A proline in a loop of the target, an outer membrane beta-barrel domain protein from Vibrio, lies against several side chains of the starting nanobody. Its ring offers a small, rigid, nonpolar surface among polar neighbors. All structures and binding effects described here are predicted by computation, and none has been measured.

Target sequence: MKYIVQLILLMGLSFSAVANQQIGVGVGFHFGEKEIDQQWEDDMRLHGSIMYNQPGKLYTKAASDFKNYHTASAGFSIPVQPFEHGNASIGIGAGVLDYKYSDDSWVVSLMFASNLVYHNLGQGATIDFNSDMIALNYFISFIQ

Starting nanobody: EVQLVESGGGLVQAGGSLRLSCVASGITLEDNFLAWYRQPPGNERDWVATIYLSLTNYADSVKGRFTVSRDNAKNTLYLQMNSLEPEDTATYYCWDQQYNIWGQGTLVTVSS

Structure prediction before any mutation:
């Protein structure tokens, strides 16, 4: 718990001085195999998330439902072919996980981000997973 | 003061070449999303080429003939235009998406 908060704070402090960075907020869902069977029908769990992406360098993400699911991840952010009115990045990384319904304390993280041409707005998505859980995030971001 | 200034336009025969420059002042172009656009006489402004970091993309009409590049030491964006056609006649503009600023443009005329 406290180490995840420290990681979030360290990630948050690193992005203030660099051009072409995306800073986003989002919502997501997490699913674990070990959740109770009856809960499976109603058992989509929501969480909030924040992200940072510097294409060509790194991305970071933190997410929490403030109850049972806490995660922070980082990875390489790889720019993809720019298009007429924007650009995109893909990423791969790893993170730490504190989740009641997962036996593992780690995740693999995949990231997609793009710049919306209009008003320096962007968007992103991540998929975090291990052997017994998956989490999906969607972000709205702005480019600085 | 932040500005972009294009230069290198002029009159050239079809099949010829020109190199356009866009020099930035007051900002750094490194790592910015940068583009060239052109406005043919009496027409709308059209996208020509984009450079972001080391990646480039081109409009179909100029692919293989035009090359966009950036020199970070000179804070300058370039457009190398080869095999020019009369249809390439336009005012060429550079754009920095980060700051949403445009240059004033440089006229390219390609004669038959």
């Amino acid at each position: 718990m406290k180490y995840i908060v420290q990681l979030i704070l360290l990630m948050g402090l690193s992005f203030s001085a660099v051009a072409n960075q995306q800073i986003g907020v989002g919502v997501g869902f997490h699913f674990g195999e070990k959740e109770i069977d009856q809960q499976w029908e109603d058992d989509m769990r929501l969480h909030g998330s924040i992200m940072y992406n510097q294409p060509g360098k790194l991305y970071t993400k933190a997410a929490s439902d403030f109850k049972n699911y806490h995660t922070a991840s980082a990875g390489f952010s790889i720019p993809v072919q720019p298009f007429e009115h924007g650009n995109a990045s893909i990423g791969i990384g790893a993170g730490v996980l504190d989740y009641k319904y997962s036996d593992d304390s780690w995740v693999v993280s995949l990231m997609f981000a793009s710049n919306l041409v209009y008003h320096n707005l962007g968007q992103g998505a991540t998929i975090d997973f291990n052997s017994d859980m998956i989490a999906l995030n969607y972000f709205i971001s702005f480019i600085q | 003061e932040v500005q972009l200034v294009e230069s290198g336009g002029g009159l050239v025969q079809a099949g010829g070449s020109l190199r356009l420059s866009c020099v930035a002042s007051g900002i750094t172009l490194e790592d910015n999303f940068l583009a060239w656009y052109r406005q043919p006489p009496g027409n709308e402004r059209d996208w020509v080429a984009t450079i972001y970091l080391s990646l480039t993309n081109y409009a179909d009409s100029v692919k293989g003939r035009f090359t966009v590049s950036r020199d970070n030491a000179k804070n300058t964006l370039y457009l190398q235009m080869n095999s020019l056609e009369p249809e390439d006649t336009a005012t060429y503009y550079c754009w920095d998406q980060q700051y949403n600023i445009w240059g004033q443009g440089t006229l390219v005329t390609v004669s038959s």

Residues are numbered sequentially along each chain, without an antibody numbering scheme, which makes this proline the target's Pro82. Every substitution is in the nanobody, and each candidate is built from and compared with the template, the best design so far.

The first candidate changes aspartate 31 to glutamate in CDR1 and asparagine 57 to tyrosine in CDR2. Asp31 hydrogen-bonds through its backbone to target Asn20; Asn57 rests on target Gln81 and Pro82 and bonds to the proline's backbone. The pair ranks worse, with no reliable pose. Tyrosine may be too long to preserve the bond to Pro82, though neither substitution is tested alone.

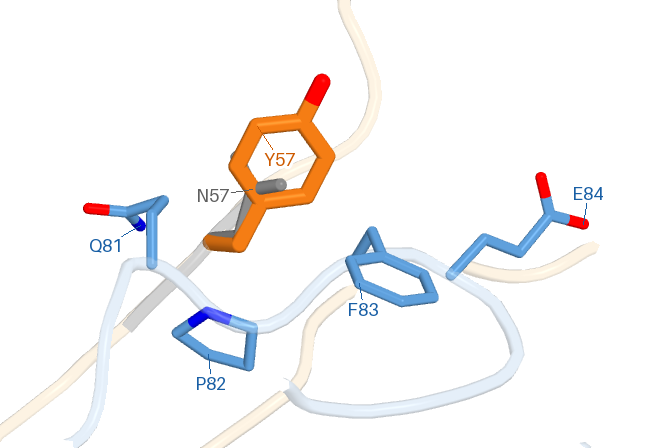
Asparagine 57 to tyrosine, overlaid on the template pose, with the old side chain gray, the new one orange and target residues Gln81 to Glu84 blue. In every panel, a dashed line is a polar contact in that particular model; the text follows the consensus of the predictions, so the two can differ.

Threonine 50 to glutamate alters a CDR2 residue that lies against target Pro82. This is computed to be unfavorable, and the model cannot place the nanobody with confidence. A long, charged side chain probably suits the proline ring poorly, and target Glu84 may repel it.

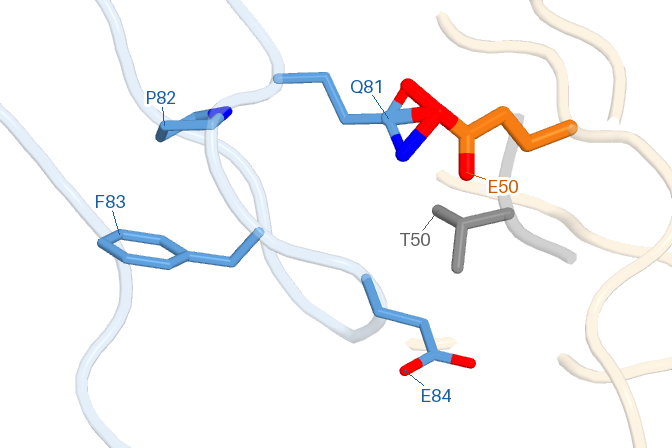
Threonine 50 to glutamate beside target Pro82, Phe83 and Glu84.

The next candidate combines asparagine 32 to aspartate, phenylalanine 33 to tryptophan, threonine 56 to isoleucine and asparagine 57 to serine. In CDR1, Asn32 grazes target Ala19 and Asn20, and Phe33 covers target Pro82, Gly86 and Asn87. Thr56 brushes target Gln81 and Pro82, where Asn57 makes its hydrogen bond. The combination is inferior by the score and its pose is uncertain. Tryptophan might crowd the loop, or serine might fall short of its backbone.

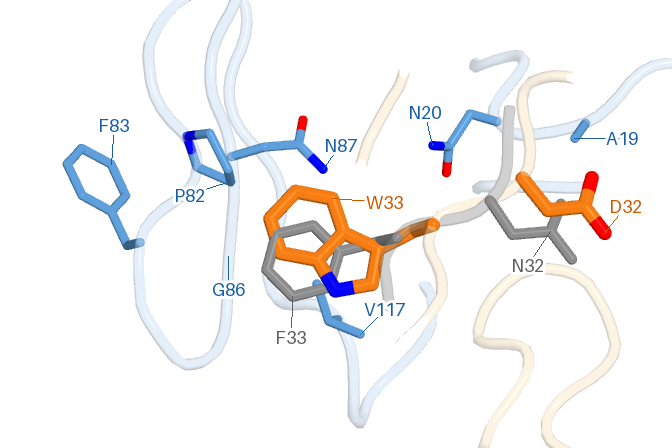
Phenylalanine 33 to tryptophan and asparagine 32 to aspartate near target Asn20, Pro82, Gly86 and Asn87.

Asparagine 32 to glutamate is paired with leucine 55 to tryptophan. Asn32 makes only slight contact, whereas Leu55 of CDR2 sits on target Pro79, Val80 and Pro82. The model finds this candidate less likely to bind and gives no dependable pose. The indole may be too bulky for that nonpolar patch.

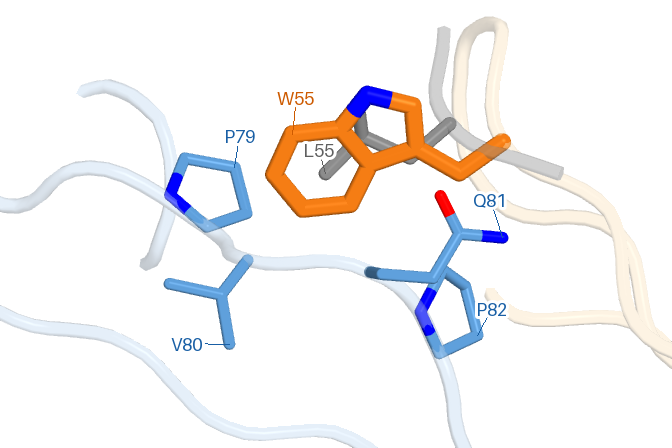
Leucine 55 to tryptophan against target Pro79, Val80, Gln81 and Pro82.

Tyrosine 52 to phenylalanine and leucine 55 to phenylalanine alter neighboring CDR2 contacts. Tyr52 spans target Asn20, Pro55, Pro79, Pro82 and Asn87, sharing Pro79 and Pro82 with Leu55. A weaker binder is expected, with no settled placement. A rigid ring at 55 may fit less well than leucine, but its effect cannot be separated from the loss of the hydroxyl.

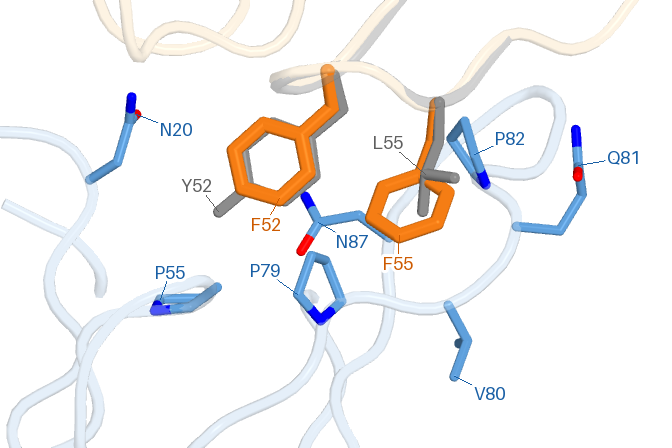
Tyrosine 52 and leucine 55 to phenylalanine, overlaid on the template pose near target Pro55, Pro79 and Pro82.

Tyrosine 52 to tryptophan enlarges the ring among the target's prolines, while leucine 53 to glutamine replaces a CDR2 contact with target Pro79. The candidate ranks worse, and its contacts cannot be assigned. Extra bulk at 52 or a polar amide against proline could be responsible.

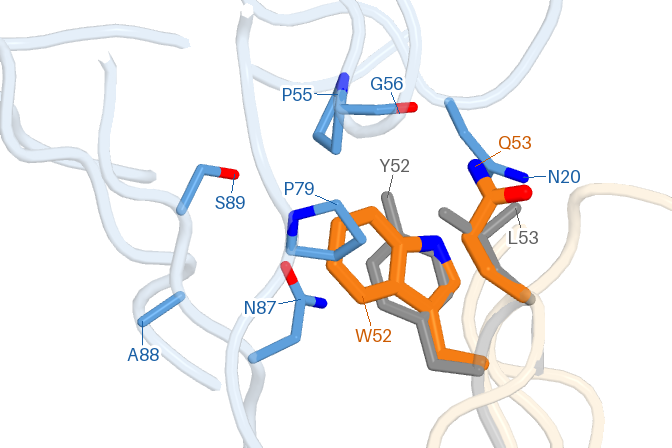
Tyrosine 52 to tryptophan and leucine 53 to glutamine, overlaid on the template pose near target Pro55, Pro79 and Asn87.

Threonine 28 to alanine trims a CDR1 residue with no persistent target contact. The ranking is essentially unchanged, and the template is kept. Alanine also stays clear of the target, which probably explains the indifference.

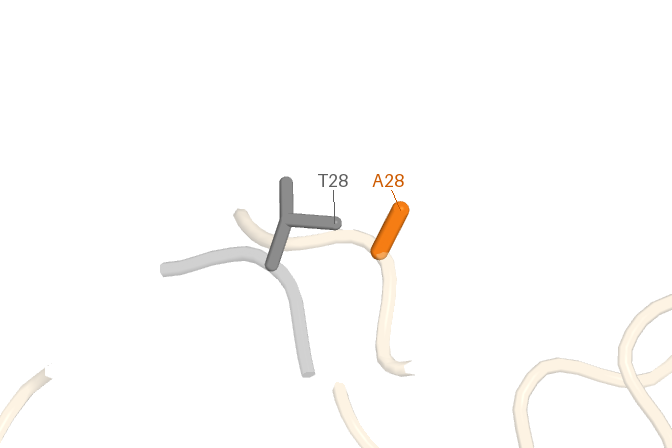
Threonine 28 to alanine, with no target residue close enough to draw.

Threonine 50 to lysine puts a positive charge where threonine meets target Pro82. The substitution is computed to be unfavorable and leaves the pose unresolved. Since glutamate also loses ground here, length or the burial of a charge is a likelier cause than the sign of that charge.

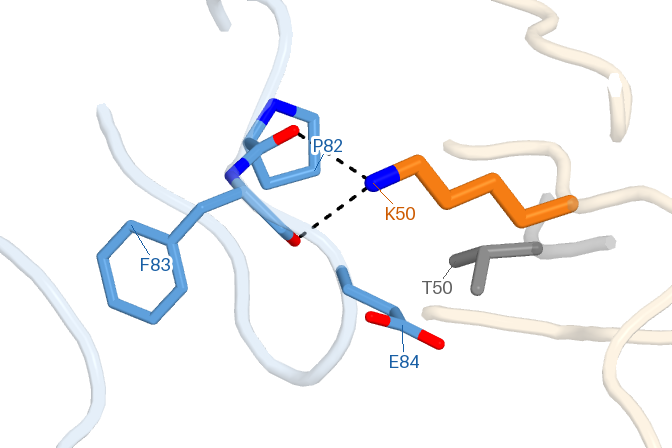
Threonine 50 to lysine beside target Pro82, Phe83 and Glu84.

Another candidate carries asparagine 32 to phenylalanine, phenylalanine 33 to leucine, tyrosine 52 to phenylalanine and leucine 55 to isoleucine. Asn32 lies lightly against target Ala19 and Asn20, and the other three converge on target Pro82. By the score it is inferior, and no trustworthy pose emerges. All the new side chains are nonpolar, which suggests that shape matters as well as hydrophobicity.

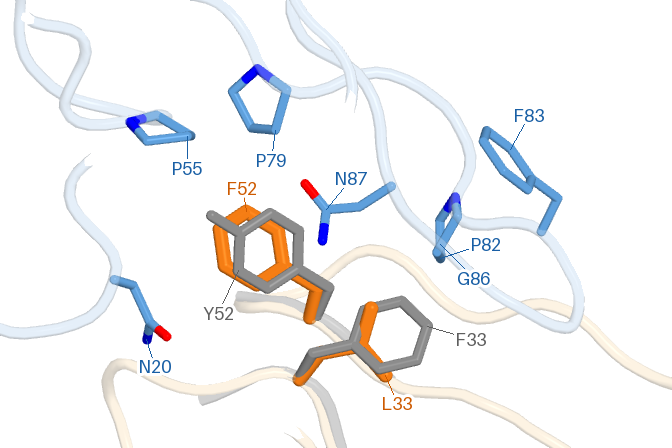
Phenylalanine 33 to leucine and tyrosine 52 to phenylalanine, overlaid on the template pose near target Pro82, Gly86 and Asn87.

Leucine 53 to histidine and leucine 55 to arginine replace the leucines flanking target Pro79. Binding is less likely, by the model, and the placement is uncertain. Proline and valine side chains offer no hydrogen-bond partners, so polar groups here may lose water without compensation.

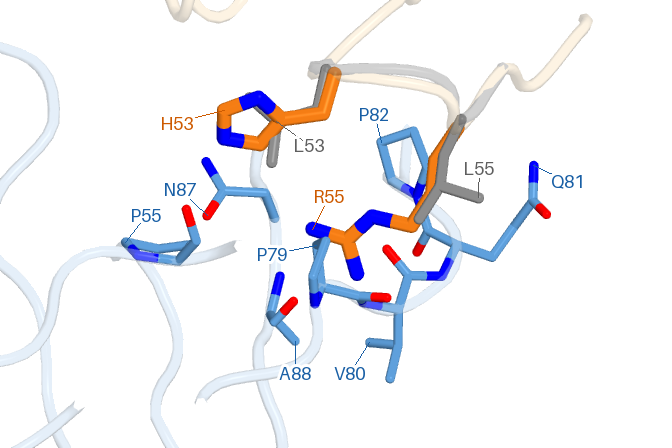
Leucine 55 to arginine and leucine 53 to histidine, overlaid on the template pose near target Pro79, Val80 and Pro82.

Aspartate 31 to arginine and asparagine 32 to arginine act on CDR1, where Asp31 bonds through its backbone to target Asn20 and Asn32 skims Ala19 and Asn20. This candidate ranks far better and becomes the template. Arg31 keeps the backbone bond, leans on target Val18 and hydrogen-bonds to the backbones of target Ala19 and Pro55; Arg32 remains a marginal contact. Elsewhere Phe33 reaches target His85, and Thr50 and Tyr52 gain bonds to target Glu84 and Asn87, while CDR3 loses bonds to target Asn120 and Asn20. Arginine's reach toward backbone carbonyls plausibly helps, although neither substitution is isolated.

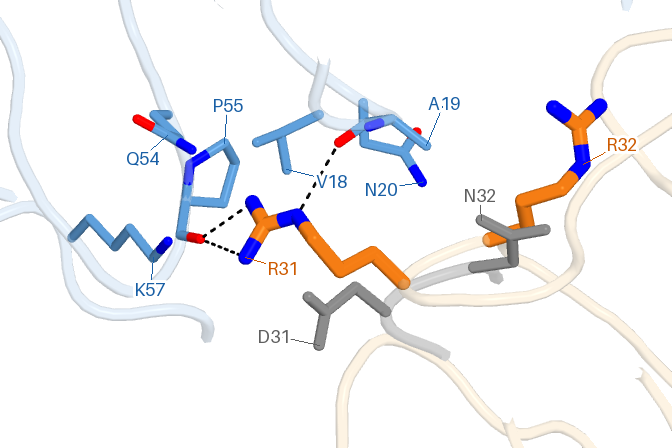
Aspartate 31 and asparagine 32 to arginine near target Val18, Ala19, Asn20 and Pro55.

Arginine 31 to lysine is combined with phenylalanine 33 to tryptophan, tyrosine 52 to arginine and leucine 55 to isoleucine. Arg31 holds the target backbone at Ala19 and Pro55, and the others surround target Pro82. A much weaker binder is expected, with no credible pose. Lysine may not reproduce arginine's spread of hydrogen bonds, and position 52 exchanges a ring for a charge amid prolines.

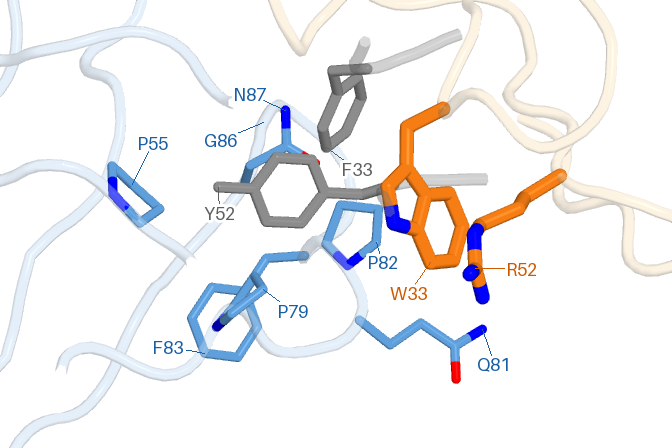
Phenylalanine 33 to tryptophan and tyrosine 52 to arginine near target Pro79, Pro82, Gly86 and Asn87.

Tyrosine 52 to tryptophan now accompanies leucine 55 to valine. Tyr52 touches target Asn20 and Pro82 and bonds to Asn87; Leu55 covers target Pro79, Val80 and Pro82. The pair is computed to be strongly unfavorable, and the pose becomes unreliable. Tryptophan may overfill its space, while valine may not reach across the patch.

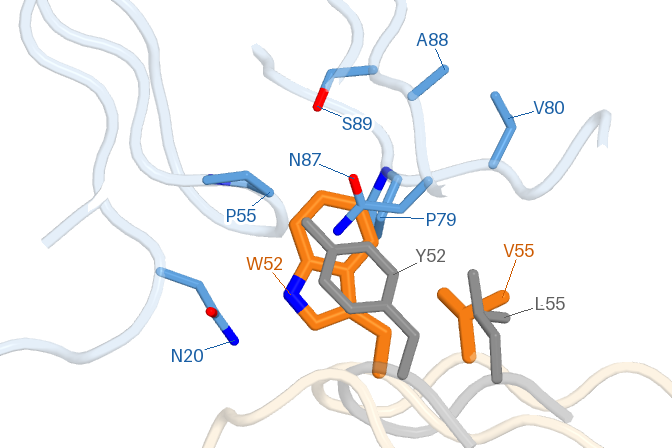
Tyrosine 52 to tryptophan and leucine 55 to valine near target Pro55, Pro79, Val80 and Asn87.

Threonine 28 to alanine is tried on the arginine-bearing template, where Thr28 still lacks a stable contact. The two designs rank about equally, so threonine stays. Alanine again makes no lasting contact, suggesting that this side chain contributes little.

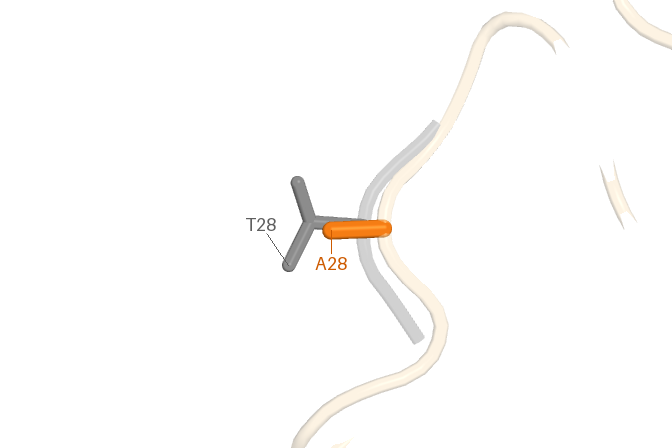
Threonine 28 to alanine, again with no target residue within drawing range.

Arginine 31 to aspartate restores the starting residue, alongside tyrosine 52 to tryptophan. Arg31 engages target Val18, Ala19, Asn20 and Pro55, and Tyr52 bonds to target Asn87. The result is markedly inferior by the score, without a well-defined pose. Aspartate cannot donate arginine's side-chain hydrogen bonds, and tryptophan at 52 again appears in a losing combination.

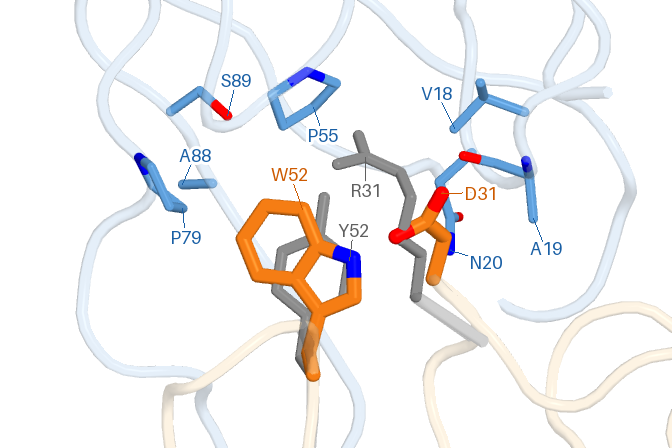
Tyrosine 52 to tryptophan and arginine 31 to aspartate, overlaid on the template pose near target Ala19, Asn20, Pro55 and Pro79.

Threonine 50 to valine, tyrosine 52 to phenylalanine and leucine 53 to valine come with glutamine 98 to asparagine in CDR3. In this template Thr50 bonds to the backbone of target Glu84, Tyr52 to target Asn87, and Gln98 to target Asn120 and the Ile143 backbone; Leu53 meets target Pro55 and Pro79. The candidate is more likely to bind, by the model, and all four substitutions are carried forward. Val50 contacts target Pro82 and Glu84, Phe52 spans Pro55, Pro79, Pro82 and Asn87, Val53 adds Gly56, and Asn98 rests on Ile143. The backbones of nanobody Thr28 and Glu30 now bond to target Asn20, while Arg31 leaves Val18. Compact nonpolar groups may suit the prolines well enough to offset the lost hydrogen bonds. Phe52 also occurs in losing candidates, so its value may depend on its neighbors, particularly Leu55.

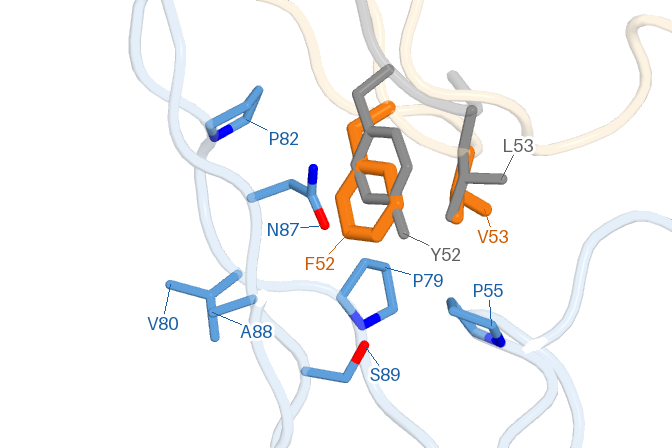
Tyrosine 52 to phenylalanine and leucine 53 to valine near target Pro55, Pro79, Pro82 and Asn87.

Arginine 32 to glycine removes a side chain that by now lies against target Asn20 and hydrogen-bonds to it and to the backbone of target Gln144. The candidate ranks better and becomes the template. Gly32 only grazes Asn20, but in CDR3, Asn98 and Tyr99 gain bonds to that target residue, and Gln97 bonds to the backbone of target Glu84. Arg31 loses its bond to Asn20, Phe33 its contact with Pro82, and Val50 its contact with Glu84. Removing the arginine probably makes room for CDR3, and glycine's flexibility may help.

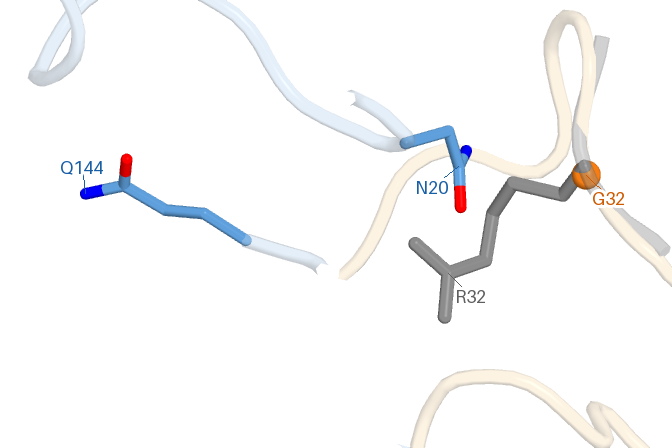
Arginine 32 to glycine beside target Asn20 and Gln144.

Glutamate 30 to aspartate and glycine 32 to proline are joined by asparagine 98 to isoleucine and asparagine 100 to aspartate. Glu30 and Gly32 lie at target Asn20, Asn98 bonds to Asn20 and touches Ile143, and Asn100 meets target His119. The combination is expected to be a far weaker binder, and its pose is indeterminate. Proline may distort CDR1, and isoleucine cannot form the hydrogen bond of Asn98, but their separate effects are unknown.

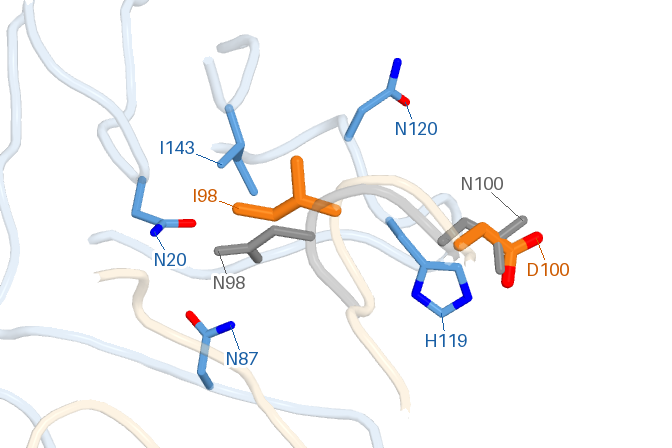
Asparagine 98 to isoleucine and asparagine 100 to aspartate, overlaid on the template pose near target Asn20, His119 and Ile143.

The best design overall therefore carries Arg31, Gly32, Val50, Phe52, Val53 and Asn98. It ranks far better than the starting nanobody, and its interface is predicted with confidence.

Final nanobody: EVQLVESGGGLVQAGGSLRLSCVASGITLERGFLAWYRQPPGNERDWVAVIFVSLTNYADSVKGRFTVSRDNAKNTLYLQMNSLEPEDTATYYCWDQNYNIWGQGTLVTVSS

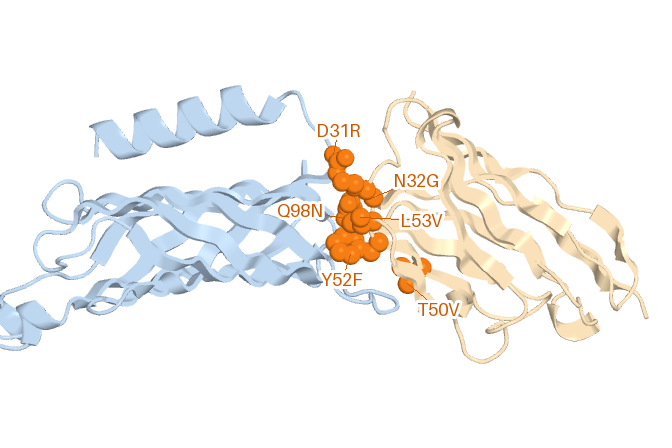
The final complex, with the target pale blue, the nanobody pale orange and side chains that differ from the start as orange spheres.

The predictions favor a nonpolar CDR2 face of moderate size over target Pro55, Pro79, Val80 and Pro82: valines at 50 and 53, phenylalanine at 52 and leucine at 55, edged by the hydrogen bond from Asn57 to the Pro82 backbone. Along the target loop from Glu84 to Asn87, they favor aromatic contacts from Phe33, Tyr37, Trp47 and Trp95, with hydrogen bonds from Tyr37 and Gln97. Target Asn20 is best served by the CDR1 backbone, Asn98 and Tyr99, with glycine at 32 apparently leaving room. Arginine at 31 accompanies the largest predicted gain, although it ends up against the like-charged target Lys57, so the final contacts do not explain its value.

The clearest feature to avoid is a long, charged side chain at 50. Tryptophan at 33 or 52, polar residues at 53 and replacements of Leu55 or Asn57 appear only in candidates that rank worse, but always with other substitutions, so those cautions are less certain.